Designing a minibinder against an ASCH domain-containing protein

The target is an ASCH domain-containing protein from the TACK group.

Target sequence: MAGRKPLNFSKEYKQKILSGEKRSTIRLRTSLKLGEIVEVNVGGEKIGTAQIVKVERKRLEQLTDNDARQDGFRNVKELLRALRKHYGKLPRNAEVYILGFKFKAKGRRRKKG

Starting binder sequence: NNFNYLIFLSIEVESESEIESSIKGAVYQSLDKLGLSRARFRVIVRDLSSGKTYIYDVEAELKDDGVPMRMKRL

The two are predicted to dock like this:
């Protein structure tokens, strides 16, 4: 498959993605579809691939603590704070996409021996 | 430098501390509505708490992980 689409993250999310704590991302727009395999970049560094396993459309005001935990935050208040940092002040009825993904790390290091 | 569009915006804020986040939200909405991935903006900001008006030159890009922008008060 030539030309995988990227899924880019701020560098602060690297450990949460690697650990499996962050299993979703919330985006204002997306062209990604269920089942699609994407290149995962964090802070400009490719760290692996992911398969999209959920594409859900919600209003910002409909986000829940469960949504936040899947996204790697403790609660919806922390999630909304992060979204405001990335996207600025948005209306409460703004629509967002929850992209659930299964991350697969690329070869992390060469085997010794 | 592919900022081929200059877009004029006028916004109101409740305080000076809200200017940056309000500009970012407004430029996001403009880029999204117009189907643009990047543009240059001239943003007039009226602070309702003080009655002061500010003018910003803003370059913004719609990314999948945010709306990075540079802004300069004129």
């Amino acid at each position: 498959m030539a030309g995988r689409k990227p899924l880019n993250f701020s560098k602060e999310y690297k450990q949460k993605i690697l650990s499996g704590e962050k299993r979703s991302t919330i985006r204002l727009r997306t062209s990604l579809k269920l089942g699609e395999i994407v290149e995962v970049n964090v802070g400009g560094e490719k760290i692996g691939t992911a398969q999209i396993v959920k594409v859900e459309r919600k209003r910002l005001e409909q986000l829940t603590d469960n949504d936040a935990r899947q996204d790697g935050f403790r609660n919806v208040k922390e999630l909304l704070r992060a979204l405001r940092k990335h996207y600025g002040k948005l209306p409460r009825n703004a629509e967002v996409y929850i992209l659930g993904f299964k991350f697969k790390a690329k070869g992390r290091r060469r085997k010794k021996g | 430098n592919n900022f081929n569009y200059l877009i004029f915006l006028s916004i109101e804020v409740e305080s000076e501390s809200e200017i940056e986040s309000s500009i970012k939200g407004a430029v996001y909405q403009s880029l999204d509505k117009l189907g643009l991935s990047r543009a240059r903006f001239r943003v007039i900001v009226r602070d309702l708490s003080s009655g002061k008006t500010y003018i910003y030159d803003v370059e913004a890009e719609l990314k999948d992980d945010g709306v990075p922008m540079r802004m300069k008060r004129l």

All structures here are generated by a model, and the effects on binding are predictions from evaluating those interfaces, with nothing measured.

The first design makes the change V67L in the binder's fourth strand, and predicted affinity decreases. Leucine keeps the hydrophobic character of valine while adding a carbon. Neither the starting binder nor the variant can be placed reliably on the target, so there are no dependable contacts to explain the difference. The starting sequence stays as the current lead.

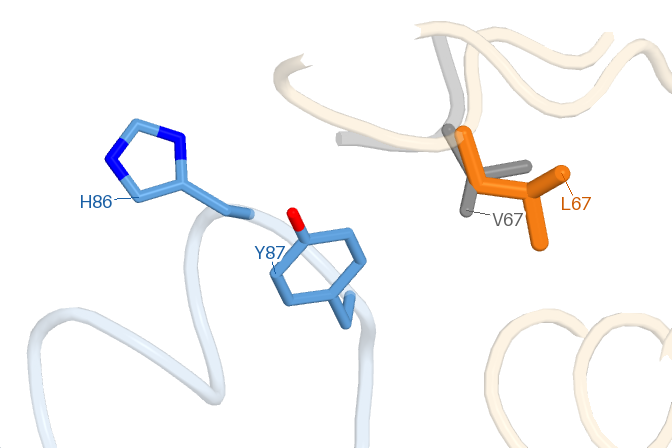
V67L with target H86 and Y87; in the close-ups, the old side chain is gray, the new one orange and the target's residues blue. The close-ups each come from a single predicted structure, whose polar contacts are dashed; only those that persist from model to model count as bonds in the text.

G25E, in the binder's first helix, is expected to reduce affinity. It puts a negatively charged side chain where glycine has none. The binding arrangement remains uncertain, so we cannot trace the loss to any target residue, and the change is dropped.

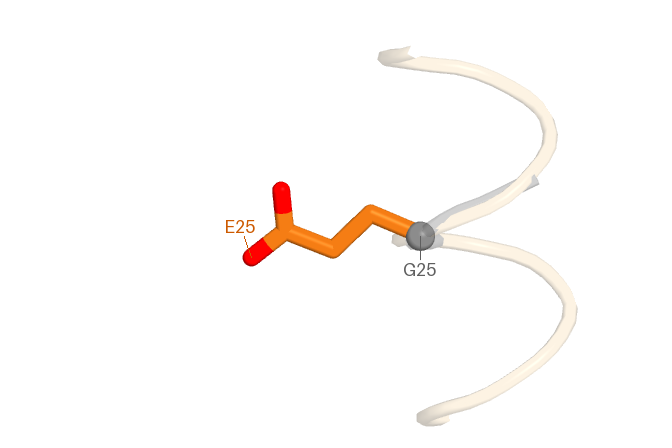
G25E, with the old binder laid onto the new pose and no target residue close enough to draw.

At the same position, G25S gives a predicted loss. Serine is small and uncharged, and its hydroxyl can form hydrogen bonds, but the model still finds no convincing way to dock the binder. The cause is unclear, and G25 stays for now.

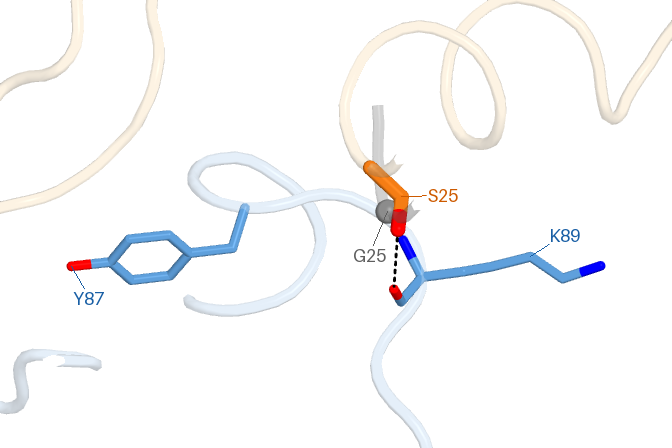
G25S shown with target Y87 and K89.

With D65S, in the loop before the binder's fourth strand, the modelled interaction gets weaker. The change trades a carboxylate for a shorter, neutral side chain. With no trustworthy complex before or after, we cannot say which contact, if any, suffers. D65 is retained.

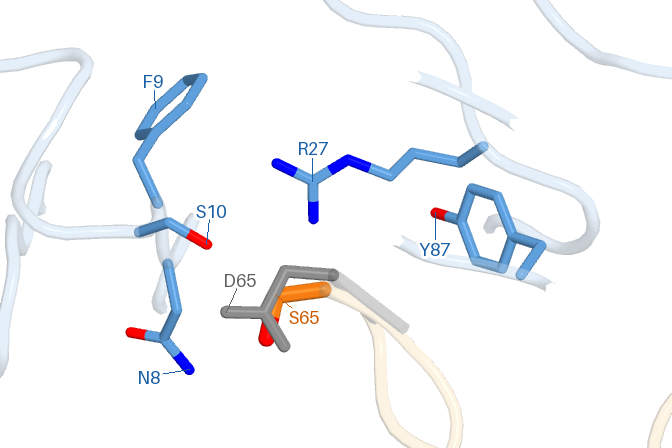
D65S shown with target N8, F9, S10, R27 and Y87.

The next design tries G25W, and predicted affinity increases greatly. The binder now has a well-defined place on the target, with W25 lying against target L28 and the loop stretch G88, K89, L90 and P91. Leucines, a proline and the exposed backbone of a glycine make a suitable bed for a broad aromatic ring. Tryptophan probably anchors the helix by covering this patch, which glycine, serine and glutamate are poorly equipped to do. This design becomes the current lead, and W25 is carried forward.

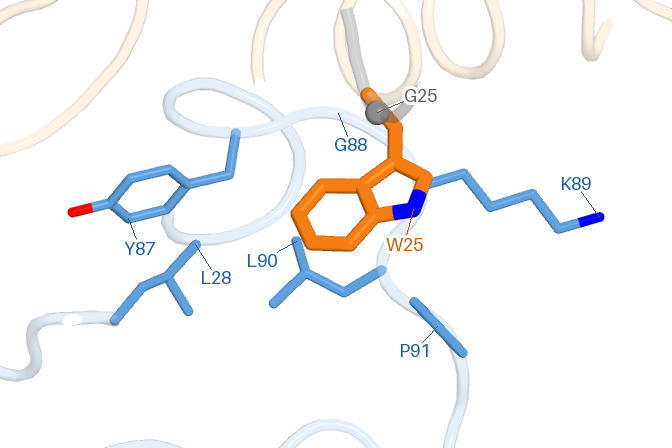
G25W shown with target L28, Y87, G88, K89, L90 and P91.

G66Y, in the binder's fourth strand, brings a large predicted loss. In the current lead, G66 only grazes target H86 and Y87, and with tyrosine the docking becomes uncertain. There may be no room for a ring here, or the backbone beside the loop may need a shape that glycine adopts more easily. Either way, a residue with little contact is not necessarily free to change.

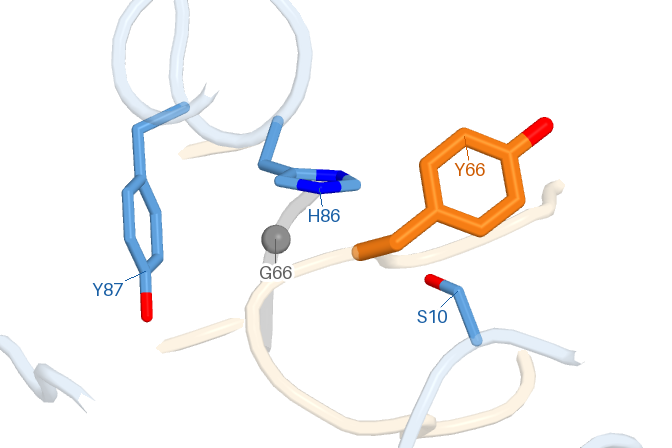
G66Y shown with target S10, H86 and Y87.

When the first helix takes S22K, predicted affinity decreases. Both side chains merely brush target K89, and the differences appear elsewhere. The backbone of binder D64 gains a hydrogen bond to target R27, while binder S21 stops packing against target K89 and binder D65 stops packing against target F9. Placing a positive charge near K89 may nudge the binder into a poorer fit. S22 is kept.

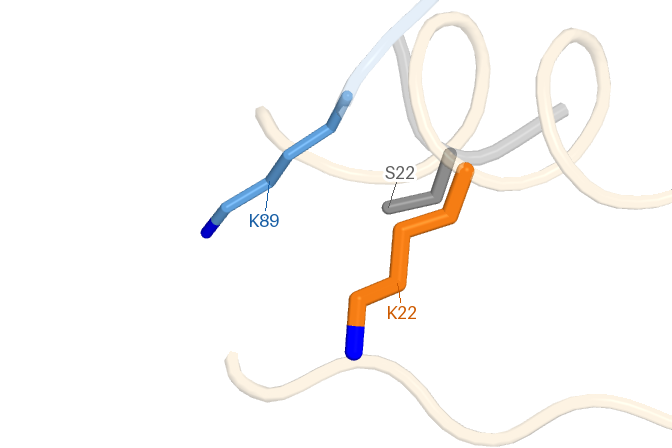
S22K shown with target K89.

Further along that helix, D32W is expected to reduce affinity. Binder D32 rests against target R29 and forms a salt bridge with it. Tryptophan still touches the arginine but cannot pair with its charge. The lost salt bridge is the likely cost, and the aspartate stays.

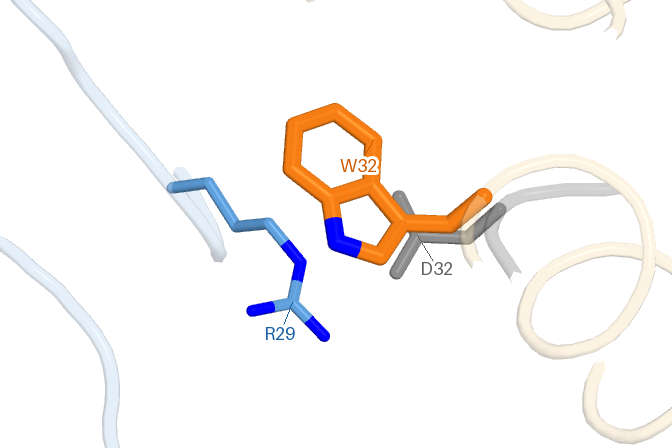
D32W shown with target R29.

K24T, also in the first helix, makes the modelled interaction much weaker. Binder K24 lies along target Y87 and G88 and donates a hydrogen bond to the backbone of target K85. Threonine keeps the packing but loses that bond. Binder S21 also loses its packing against target R84 and K89, and the backbone of binder D64 loses its hydrogen bond to target Y87. K85 lies near the end of a target helix, where free carbonyls welcome a positive group, so lysine's reach and charge plausibly steady the wider interface.

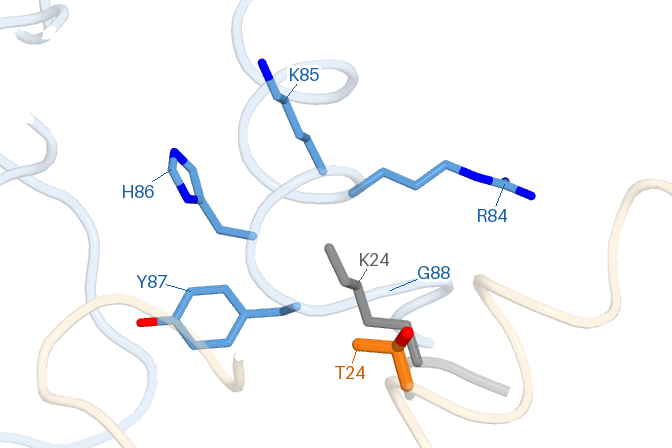
K24T shown with target R84, K85, H86, Y87 and G88.

D32E leaves predicted affinity about the same. Glutamate is one carbon longer than aspartate and preserves both the packing and the salt bridge with target R29. Read alongside D32W, this suggests that negative charge matters more here than exact length. With no clear gain, the current lead keeps D32.

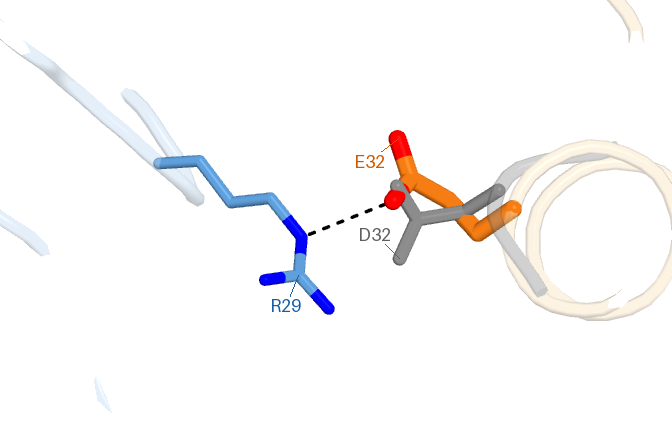
D32E shown with target R29.

In the binder's loop, D64N causes a large predicted loss. D64 sits against target N8 and hydrogen-bonds to both its side chain and its backbone, while its own backbone bonds to target Y87. Asparagine is almost the same size, yet the model no longer settles on a binding arrangement. It removes the charge and replaces a hydrogen-bond acceptor with a donor, which suggests that this site needs the carboxylate itself.

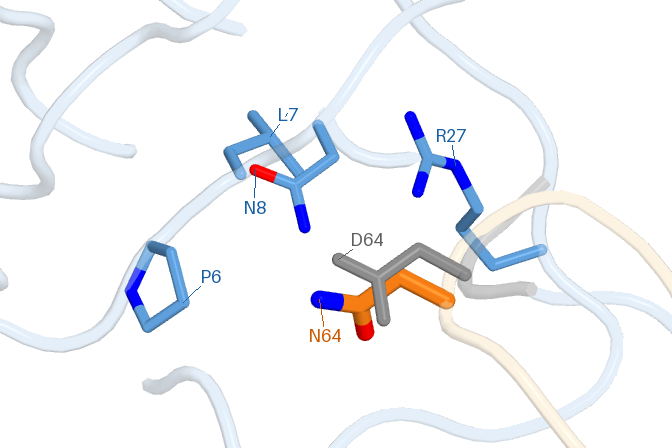
D64N shown with target P6, L7, N8 and R27.

Next door, D65R is expected to reduce affinity sharply. Binder D65 nestles against target F9 and R27 and hydrogen-bonds to the side chain and backbone of target S10. With arginine, no reliable complex emerges. A long, positive side chain cannot accept those bonds as aspartate does, and it would sit near the like charge of R27. The current lead keeps both loop aspartates.

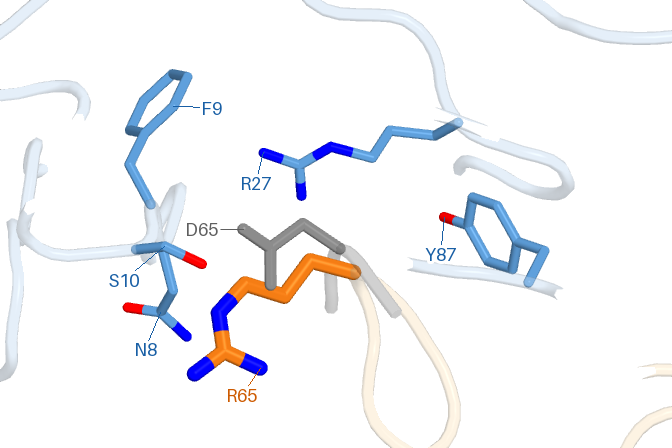
D65R shown with target N8, F9, S10, R27 and Y87.

Returning to the helix with K24A, we see predicted affinity decrease greatly. Alanine cannot reach the backbone of target K85 and offers little surface to Y87 and G88, and the binder's placement becomes doubtful. Alanine favors helices, so poor helix formation is an unlikely explanation. As with threonine, the loss probably comes from removing lysine's long, charged side chain.

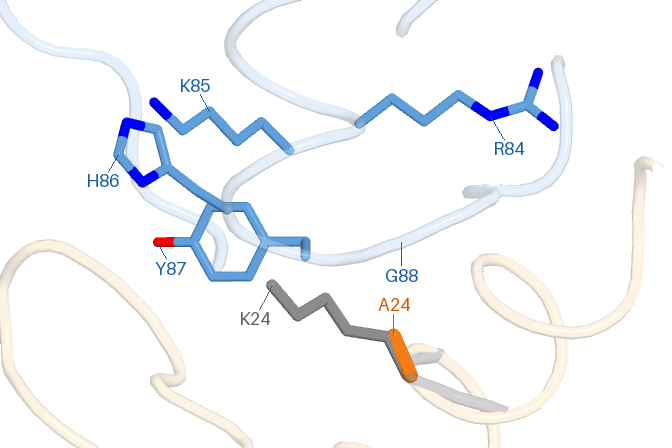
K24A, with the variant laid onto the earlier design's pose, shown with target R84, K85, H86, Y87 and G88.

L62M, in the binder's third strand, yields a predicted gain. Neither leucine nor methionine makes lasting contact with the target, so the contacts do not explain the result. The more flexible methionine might alter the binder's own packing near the D64 and D65 loop, though that is conjecture. This design, with W25 and M62, becomes the current lead.

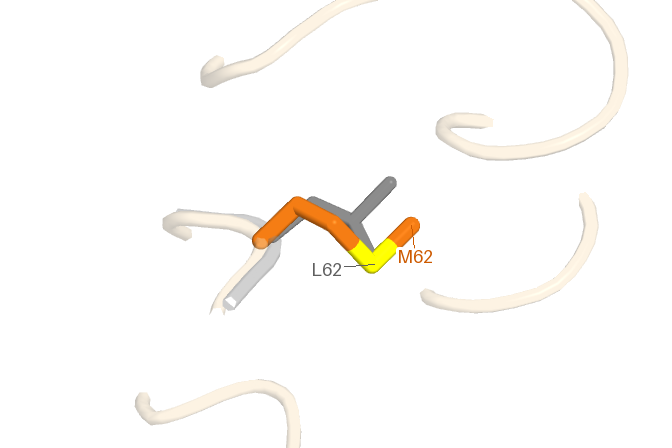
L62M, with no target residue close enough to draw.

With Y28F in the first helix, the modelled interaction gets weaker. Binder Y28 packs against target L28 and Y87, and phenylalanine does the same. The side chains differ only by a hydroxyl, and no hydrogen bond is seen for it, so the contacts leave the preference for tyrosine unexplained. Y28 stays.

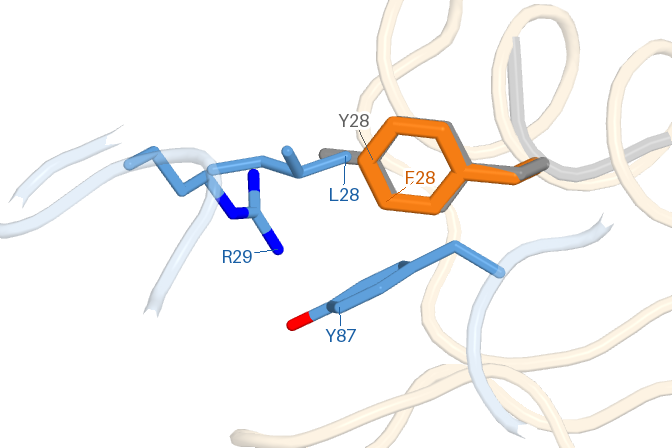
Y28F shown with target L28, R29 and Y87.

D64A is expected to reduce affinity greatly. Alanine has no polar side-chain atoms to maintain the hydrogen bonds with target N8, and the complex is no longer well defined. Since asparagine fares badly too, neither a small side chain nor a neutral look-alike appears to stand in for the charged acceptor. The change is discarded.

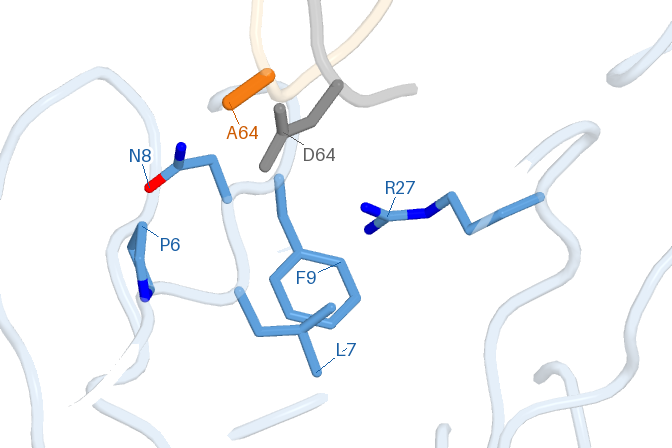
D64A, with the variant laid onto the earlier design's pose, shown with target P6, L7, N8, F9 and R27.

For Y28R, the outcome is a large predicted loss. The ring that lies against target L28 and Y87 gives way to a flexible, positive side chain, and the model cannot position the binder with any certainty. Arginine probably suits this largely nonpolar surface poorly, and target R29 nearby may repel it. The smaller loss with phenylalanine suggests that the ring supplies much of what this position needs.

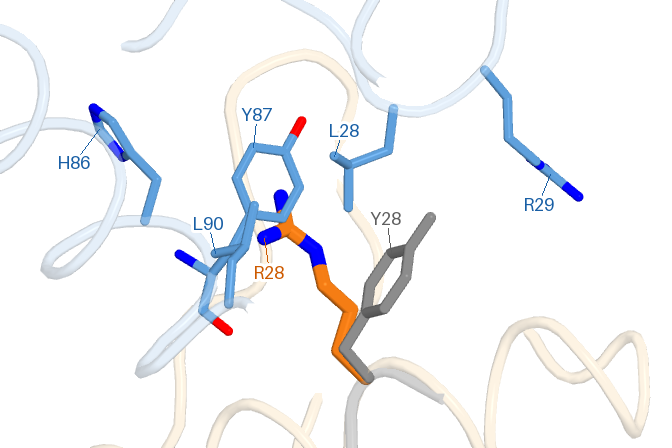
Y28R, with the variant laid onto the earlier design's pose, shown with target L28, R29, H86, Y87 and L90.

P68K, in the binder's fourth strand, is expected to enhance affinity. Neither residue touches the target consistently, so any explanation is indirect. Proline restricts the backbone and lacks an amide hydrogen, and replacing it may let the strand sit more comfortably beside the interface. The current lead now carries W25, M62 and K68.

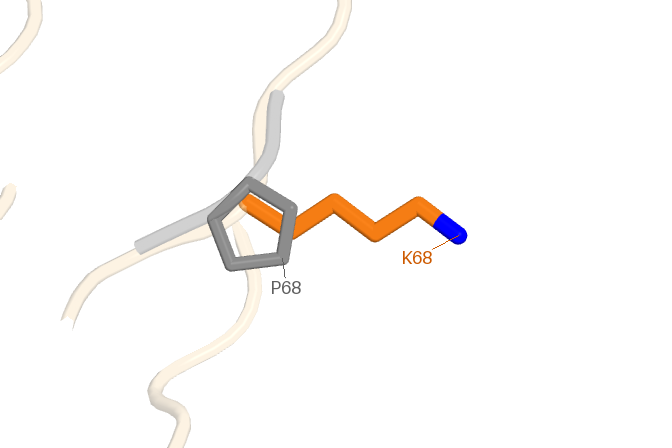
P68K, with no target residue close enough to draw.

When that lead takes W25S, predicted affinity decreases. Serine still touches target G88 and K89 and adds a hydrogen bond to the K89 backbone, but the contacts with target L28, L90 and P91 disappear. The new bond apparently does not repay the lost nonpolar packing. Unlike the earlier serine design, which lacked M62 and K68, this one has a definite position on the target, so tryptophan is favored without being essential for docking in this background. W25 is retained.

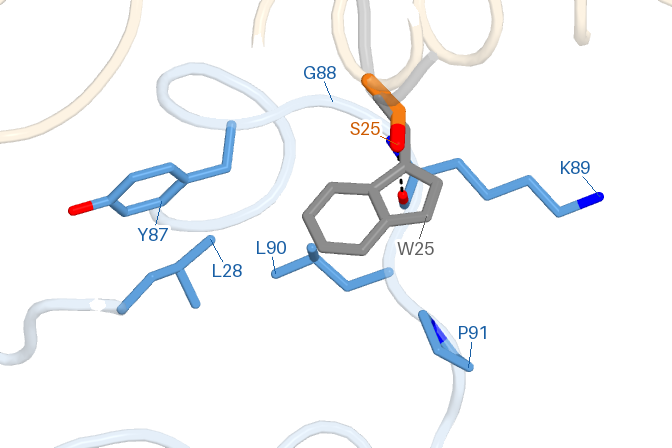
W25S shown with target L28, Y87, G88, K89, L90 and P91.

The best design overall combines G25W, L62M and P68K. It shows a large predicted gain in affinity over the start, and its interface is modelled with confidence.

Final binder sequence: NNFNYLIFLSIEVESESEIESSIKWAVYQSLDKLGLSRARFRVIVRDLSSGKTYIYDVEAEMKDDGVKMRMKRL

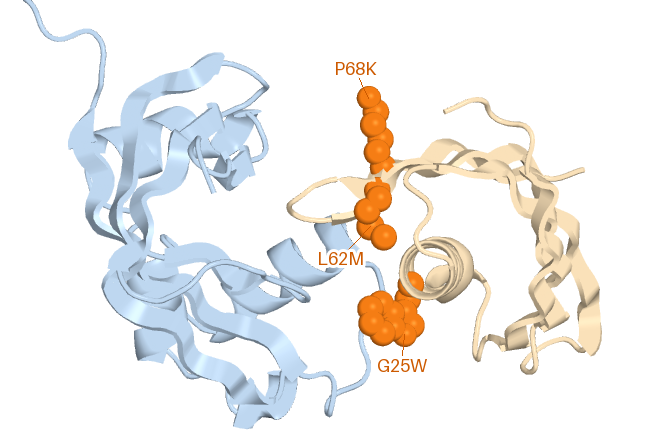
The whole final complex, with the target in pale blue, the binder in pale orange and the side chains that differ from the start as orange spheres.

The predictions favor a binder that meets this target with a helix and an acidic loop. On the helix, they favor tryptophan at position 25 to cover target L28 and G88 through P91, and tyrosine at 28 against target L28 and Y87. Position 24 does best with lysine, which reaches the backbone of target K85, and position 32 takes either aspartate or glutamate to pair with target R29. In the final model, binder E18 also forms a salt bridge with target K89, and binder S21 hydrogen-bonds to target R84 and the K89 backbone, although neither position is varied.

In the loop, the predictions favor aspartate at both 64 and 65. In the final complex, D64 bonds to the backbone of target N8 and forms a salt bridge with target R27, while D65 bonds to target S10 and packs against F9 and R27. Beside them, glycine is preferred to tyrosine at 66, and binder V67 makes a backbone-to-backbone hydrogen bond with target H86. Methionine at 62 and lysine at 68 are favored for reasons the contacts do not reveal.

The largest predicted losses come from shortening K24, removing the charge of D64, putting arginine at 28 or 65, and putting a bulky ring at 66, so these are the changes to avoid first. Serine at 25, phenylalanine at 28, lysine at 22 and tryptophan at 32 are expected to reduce affinity less severely.